Scientist: The target is a DUF2141 domain-containing protein from Halieaceae: MGRVAGCKAFLVGAVLLAGSQVSGATLTVVISDFHSDVGALNIGIYDNKNDWLGGSTVQKRSLTVREHNVGGVVTTSFDVEPGEYAISVHHDDNDNGKMDTNFIGIPKEPTGSSNGAIPKFGPPKYKDAAFRVGDEDLEIPIKLLD

The starting design is a 72-residue minibinder: DESLIDQLSKDELKRFMRAFLEELYRQGLIPEAYVKNEDFYDDDVFQSNVNYYKMQYGAETMDRFLRELQSQ

Predicted starting complex, target first:
């Protein structure tokens, strides 16, 4: 209640929480370890392994890194229903180093996943990135790696 | 809109991904352990593994490599 004092009658306590209101949580995603502030940060929230890291997400967001990076950190929040989720981030630093060669001269763009899910020998697995959401808000730290 | 690699059958895509990972290794972009990891091709993780490389390197890059393989 960031409003004027006249809103205090609205806080009839338990009545506001009564009934069949679906509980959920706010996920605060905190992304760090940027090597540049160029381009976009693409954030995907997934709820199953078949869609993991693909285009079909429960929620997604793209943020301009330069506009949202505060002291080396980008923070953004999502409201979700209770359930199981995994989060992937991808720093699309777009035009630099992308395919300037005649062959596969492949720039590696930074990525990160929830739970620090980075297996030694390949892409992160959904099961390693997955976490449960109940009624409590969560902070989800994700460090970018290239 | 739709990439060439999206038109491959699953078996064709697995063969393509093996060649693609071998090329990444040859270029020093991934370690040998990534190429040797046969779990990559298990049905329960294969699609997300492909998704990862499409996100990391882009479908256009993978299509270009596919064209090179087909021209040999």
């Amino acid at each position: 209640m960031g409003r004027v004092a006249g809103c205090k009658a609205f806080l009839v306590g338990a009545v506001l929480l009564a009934g069949s209101q679906v509980s959920g949580a706010t996920l605060t995603v905190v992304i760090s370890d940027f090597h540049s502030d160029v381009g976009a940060l693409n954030i995907g929230i997934y709820d199953n392994k078949n869609d993991w890291l693909g285009g079909s997400t429960v929620q997604k967001r793209s943020l301009t890194v330069r506009e949202h990076n505060v002291g080396g950190v980008v923070t953004t929040s999502f409201d979700v229903e209770p359930g199981e989720y995994a989060i992937s981030v991808h720093h699309d630093d777009n035009d630099n180093g992308k395919m300037d060669t005649n062959f596969i001269g492949i720039p590696k763009e930074p990525t990160g996943s929830s739970n620090g899910a980075i297996p030694k020998f390949g892409p992160p697995k959904y099961k390693d990135a997955a976490f449960r959401v109940g009624d409590e808000d969560l902070e989800i730290p994700i460090k970018l790696l290239d | 809109d739709e990439s060439l690699i999206d038109q491959l059958s699953k078996d064709e895509l697995k063969r393509f991904m093996r060649a693609f990972l071998e090329e990444l290794y040859r270029q020093g972009l991934i370690p040998e352990a990534y190429v040797k990891n046969e779990d990559f091709y298990d049905d329960d993780v294969f699609q997300s593994n492909v998704n990862y490389y499409k996100m990391q390197y882009g479908a256009e890059t993978m299509d270009r490599f596919l064209r090179e393989l087909q021209s040999q």

How does it sit?

Colleague: The structures are models, and every verdict on binding comes from calculation rather than measurement. The binder rests mostly against target loops. Its Phe20, Tyr57, Thr61 and Phe65 cover the target's Ile104 and Ile106. Its Ala33, Tyr34, Asn37, Phe40 and Asn49 gather around the target's stretch from Phe121 to Pro123, while its third helix runs past the target's Trp52, Leu53 and Gly54.

Scientist: What does Val45His do in the binder's loop before helix 3?

Colleague: Predicted affinity increases. Valine has no steady partner, whereas histidine lies against the target's Lys125, and binder Asp44 gains a salt bridge to target Lys49. A longer, polar side chain may suit this charged edge. This candidate becomes the reference, the design that further mutations build on.

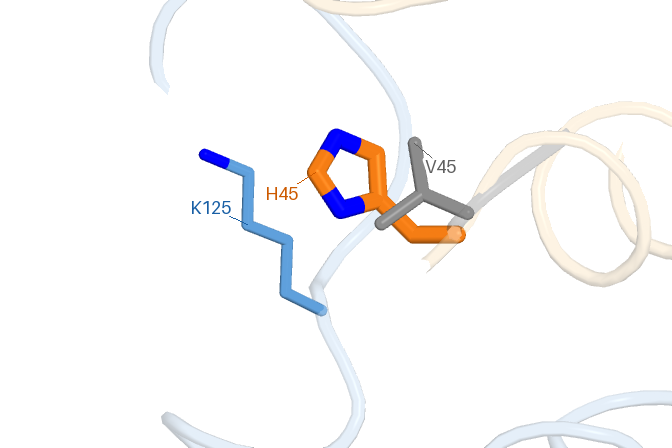
Val45His beside target Lys125, with the old side chain gray, the new one orange and target residues blue. The close-ups each come from a single predicted structure, whose polar contacts are dashed; the text goes by what most predictions agree on, which may be fewer bonds.

Scientist: And Ser48Gly in helix 3, together with Gln70Leu in helix 4?

Colleague: The pair is computed to be favorable, and both join the reference. Ser48 rests on the target's Trp52, while glycine only grazes that region. Binder Gln47 now meets target Asn50, and binder Asn51 gains a hydrogen bond to that residue's backbone. Position 70 has no steady target contact either way. Glycine may let the helix settle closer, but neither mutation is tested alone.

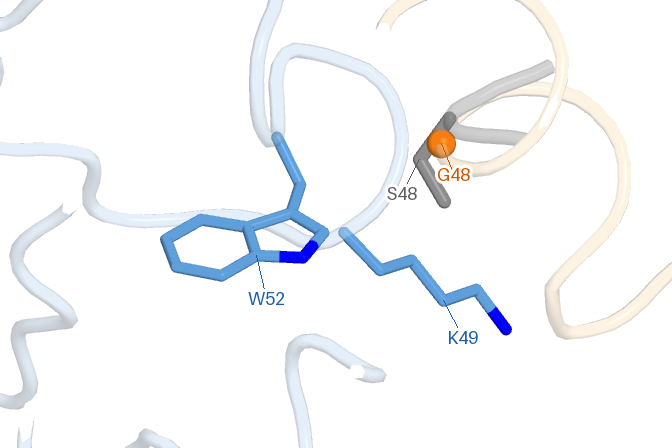
Ser48Gly with target Lys49 and Trp52.

Scientist: What about His45Phe?

Colleague: Predicted binding is weaker, so histidine stays. Phenylalanine reaches the target's Lys127 as well as Lys125, but binder Asn51 loses its bond to target Asn50, and binder Met55 leaves target Thr111. With valine and phenylalanine both behind histidine, a polar ring seems to suit this spot.

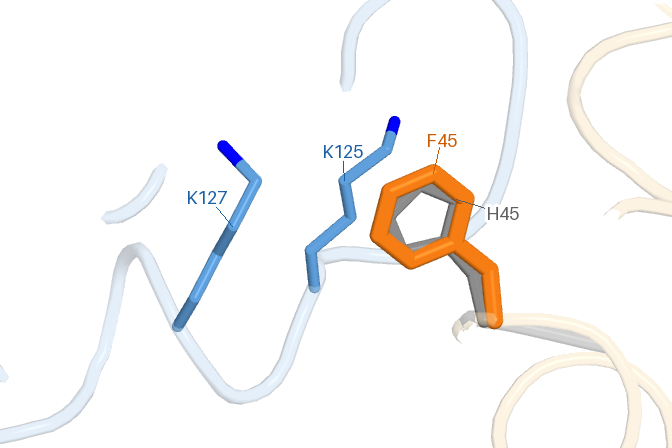
His45Phe with target Lys125 and Lys127.

Scientist: How does Tyr34Thr fare in helix 2?

Colleague: It is expected to hurt. Tyrosine lies against the target's Phe121 and Gly122, which the short threonine hardly reaches. Binder Asn37 loses its hydrogen bond to the Phe121 backbone, and the contacts with target Asn50 go too. The large ring probably helps seat the binder.

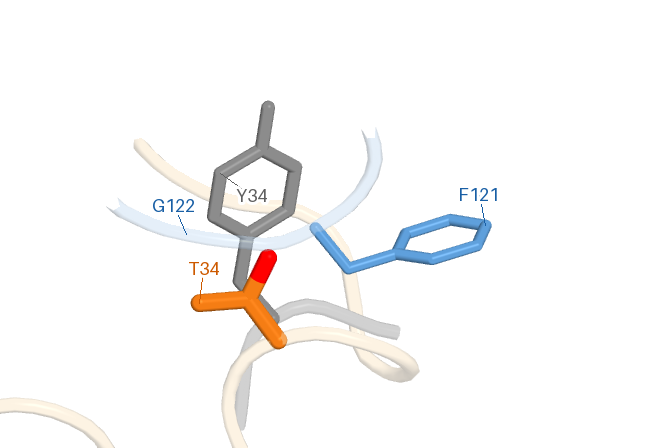
Tyr34Thr with target Phe121 and Gly122.

Scientist: Suppose helix 3 takes Asn51Val.

Colleague: Predicted affinity decreases sharply, and the model cannot place the binder with confidence. Asparagine hydrogen-bonds to the backbone of the target's Asn50 and Trp52 while resting against Leu53 and Gly54. Valine's side chain cannot form hydrogen bonds, so an anchor is probably lost.

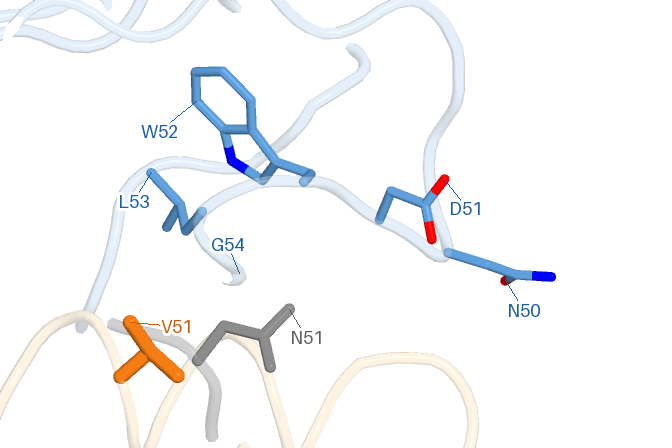
Asn51Val with the target stretch from Asn50 to Gly54.

Scientist: What comes of reversing a charge in helix 4, with Arg64Glu?

Colleague: That is disfavored by the calculation. Arginine donates a hydrogen bond to the backbone of the target's Phe103. Glutamate cannot take that role and lies against target Thr101 instead. Binder Phe20 and Thr61 gain contact with Phe103, apparently without making up the loss.

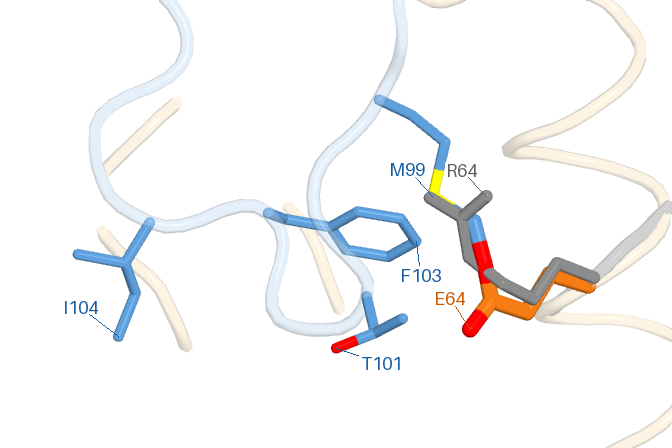
Arg64Glu with target Met99, Thr101, Phe103 and Ile104.

Scientist: And Asn51Pro?

Colleague: It is computed to be highly unfavorable, with no reliable bound arrangement. Like valine, proline lacks the amide suited to the target backbone at Asn50 and Trp52. It may also distort the helix.

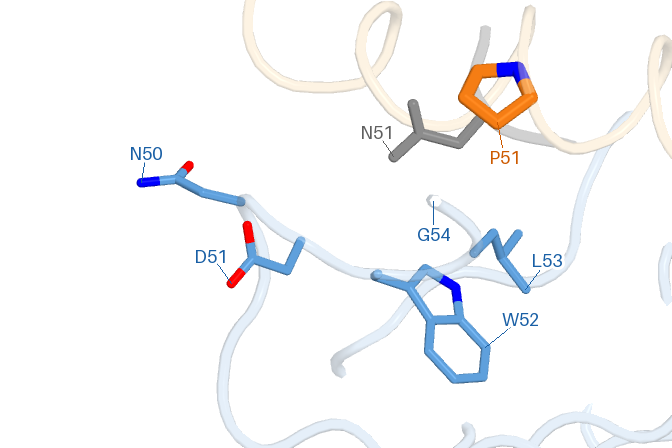
Asn51Pro with the target stretch from Asn50 to Gly54.

Scientist: What happens with Asn49Ser, also in helix 3?

Colleague: Predicted binding is weaker. Asparagine sits against the target's Pro123, and the shorter serine only brushes it. Binder Phe40 also loses Pro123, and binder Tyr52 loses Pro124, although Gln27 and Leu29 pick up target Phe103. I infer that asparagine helps hold the group around the prolines together.

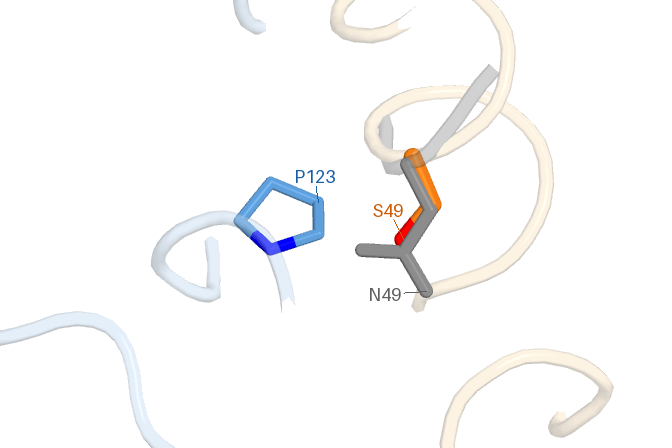
Asn49Ser beside target Pro123.

Scientist: Take Asn37Asp, in the loop after helix 2, with Gln56Met in helix 3.

Colleague: Together they are expected to hurt. Asn37 hydrogen-bonds to the target's Phe121 backbone, whereas aspartate scarcely contacts that residue. Methionine stays beside target Lys108 and Glu109 but lacks glutamine's bond to the Glu109 backbone. The contacts with target Asn50 also disappear. Both mutations remove a neutral amide, and their effects cannot be separated.

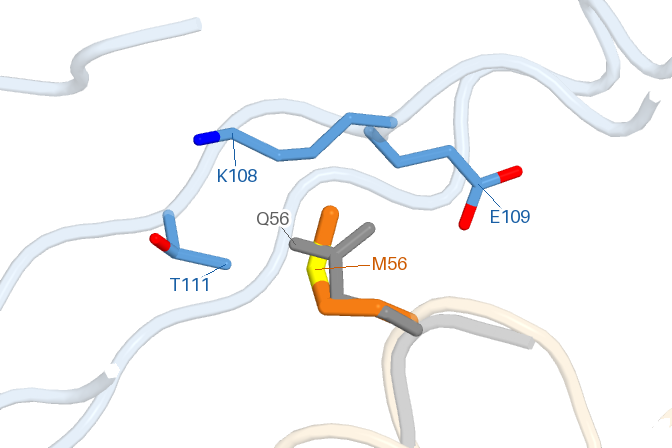
Gln56Met with target Lys108, Glu109 and Thr111.

Scientist: What about Phe40Glu in the same loop?

Colleague: Predicted affinity decreases greatly. Phenylalanine rests against the target's Pro123, a common pairing of aromatic and proline rings. Glutamate merely skims Phe121 through Pro123, and its charge probably suits that nonpolar surface poorly. Binder His45 does gain contact with target Lys127.

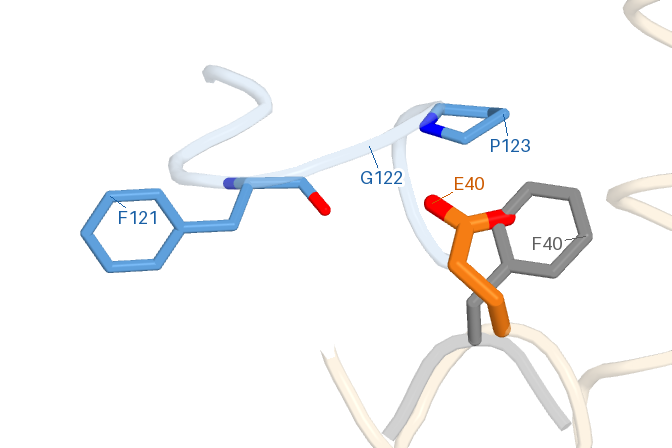
Phe40Glu with target Phe121, Gly122 and Pro123.

Scientist: How does Glu68Val in helix 4 turn out?

Colleague: The calculation strongly disfavors it. Glutamate only grazes the target's Phe103, and valine has no steady contact. Farther away, binder Asn51 loses its bond to target Asn50, and binder Met55 leaves target Thr111. Valine is a poorer helix former, but the contacts do not explain so large an effect.

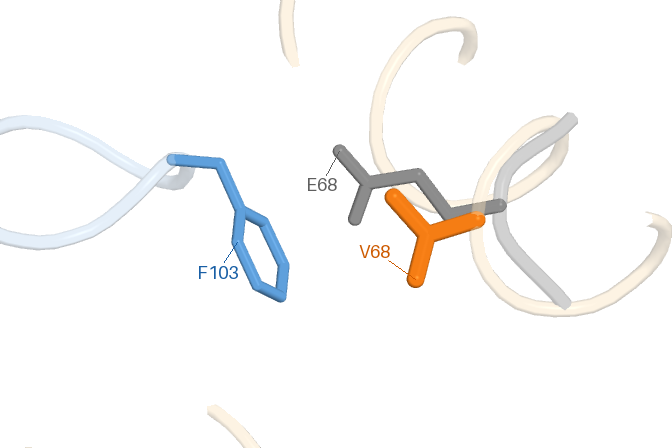
Glu68Val near target Phe103.

Scientist: And Tyr57Thr in helix 3?

Colleague: Predicted binding is stronger, and this candidate becomes the reference. Tyrosine touches the target's Ile104 and Ile106. Threonine keeps only Ile106, which binder Leu24 now reaches too. The smaller side chain may give helix 1 room to approach. The gain comes even though binder Tyr52 leaves target Pro124, and Met55 leaves target His90 and Thr111.

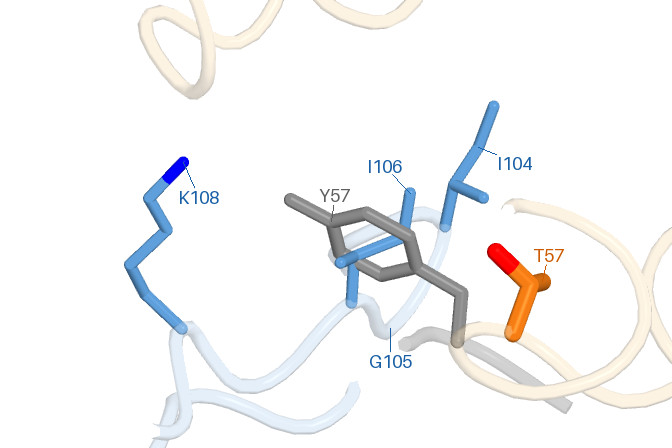
Tyr57Thr with target Ile104, Gly105, Ile106 and Lys108.

Scientist: What does Tyr34His do?

Colleague: It is computed to be unfavorable. Histidine keeps the target's Phe121 but loses Gly122. At target Ile104, binder Leu29 gains contact and Glu23 loses it. As with threonine, a smaller side chain seems unable to cover what tyrosine does.

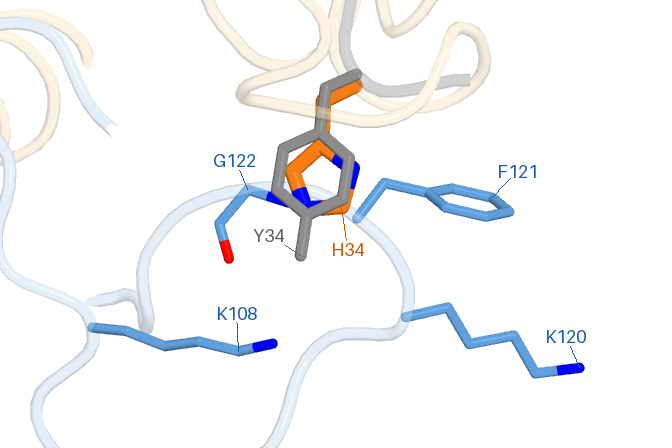
Tyr34His with target Lys108, Lys120, Phe121 and Gly122.

Scientist: And next door, Ala33Val?

Colleague: That is expected to hurt a great deal. Both side chains touch the target's Phe121, and binder Tyr52 even regains target Pro124, so the contacts give no clear cause. Branched valine might crowd the ring or strain helix 2.

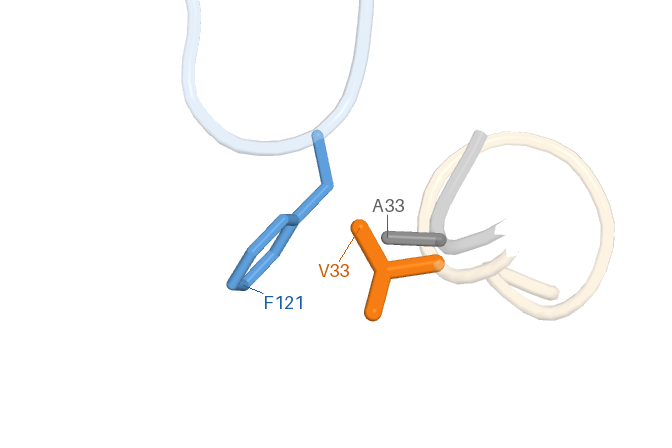
Ala33Val beside target Phe121.

Scientist: What is the outcome for Asn49Asp?

Colleague: Predicted binding is much weaker. Aspartate keeps the target's Pro123 and forms a salt bridge with Lys125, but binder Asp39 loses its own bridge to that lysine. The binder shifts, making some new contacts while its Glu23 and Leu24 lose target Ile104 and Ile106, respectively. The acids may compete for the lysine. Taken with serine, this suggests that both asparagine's size and its neutrality matter.

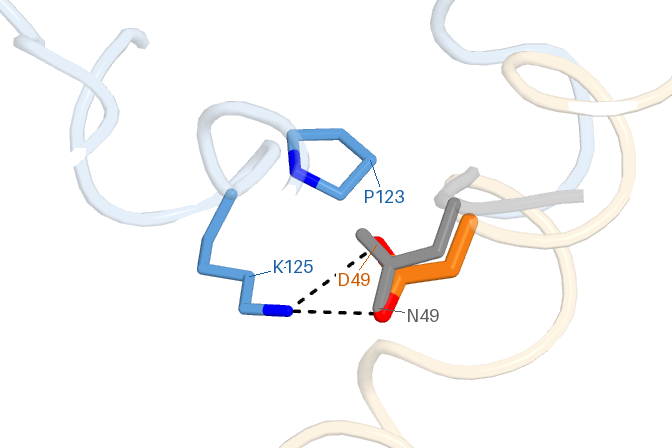
Asn49Asp with target Pro123 and Lys125.

Scientist: Consider Leu24Glu in helix 1 along with Asn51Leu.

Colleague: Predicted affinity decreases steeply, and the binder's placement becomes uncertain. Leu24 covers the target's Ile104 and Ile106, an unpromising place for a charge. Leucine at 51 lacks the amide for bonding to the target backbone. Either could contribute, though the result matches the other replacements of Asn51.

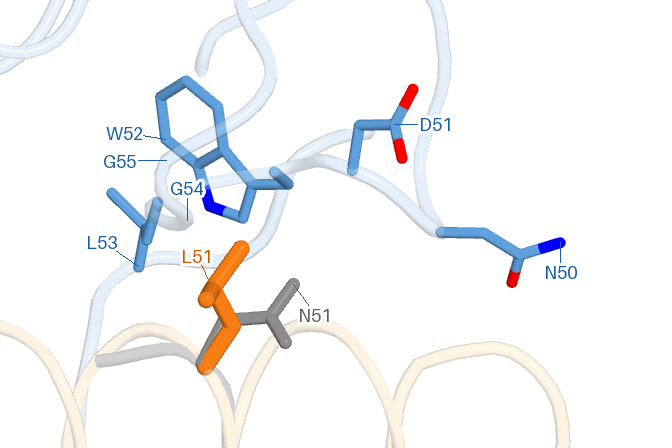
Asn51Leu, laid onto the earlier design's pose, with the target stretch from Asn50 to Gly55.

Scientist: And Asn49Val with Asn51Tyr?

Colleague: The pair is heavily disfavored by the calculation, with no trustworthy docking. Valine changes the side chain facing the target's Pro123, and tyrosine puts a bulky ring where asparagine fits against the target backbone at Asn50 and Trp52. Both positions are sensitive on their own, so I cannot apportion the loss.

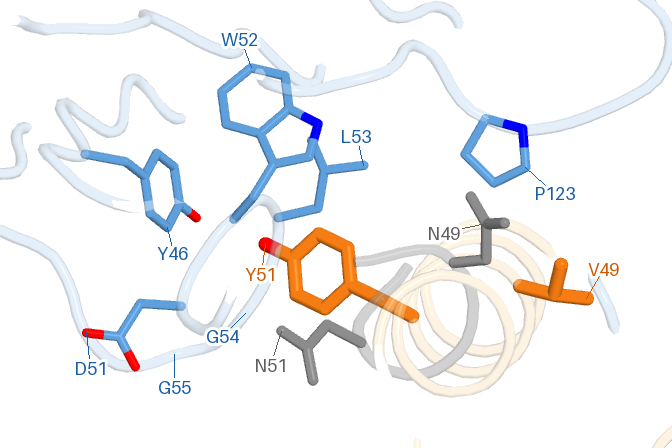
Asn51Tyr and Asn49Val, laid onto the earlier design's pose, with target Tyr46, Asp51 through Gly55, and Pro123.

Scientist: Which design is best overall?

Colleague: The one carrying Val45His, Ser48Gly, Tyr57Thr and Gln70Leu. Its predicted binding is much stronger than the starting design's, and its interface is modelled with confidence. Its sequence is: DESLIDQLSKDELKRFMRAFLEELYRQGLIPEAYVKNEDFYDDDHFQGNVNYYKMQTGAETMDRFLRELLSQ

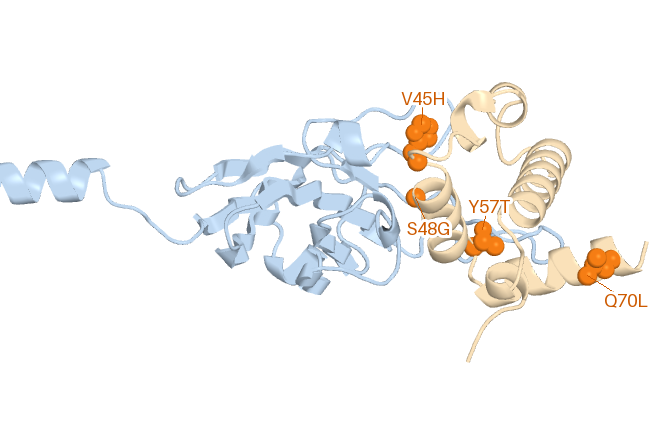
The final complex, with the target pale blue, the binder pale orange and side chains that differ from the start as orange spheres.

Scientist: So what does this target want from a binder?

Colleague: The predictions favor a close fit to three loop regions. At the target's Asn50 to Gly54, they favor binder Asn51, whose small amide can bond to the backbone. Glycine at 48 accompanies that fit, though its own contribution is unresolved.

Around the target's Phe121 to Pro123, they favor aromatic Tyr34 and Phe40, small Ala33 and neutral Asn49, with Asn37 bonding to the backbone. At the edges, binder His45 and Asp39 meet target Lys125, and Asp44 pairs with target Lys49.

The target's Ile104 and Ile106 take largely nonpolar cover from binder Phe20, Leu24, Thr61 and Phe65, with compact threonine preferred to tyrosine at 57. Nearby, Arg64 and Glu68 are worth keeping.

The calculations argue against replacing Asn51, shrinking Tyr34, enlarging Ala33 or putting acids at 40 and 49. An added contact or salt bridge need not raise predicted affinity, especially when it displaces others.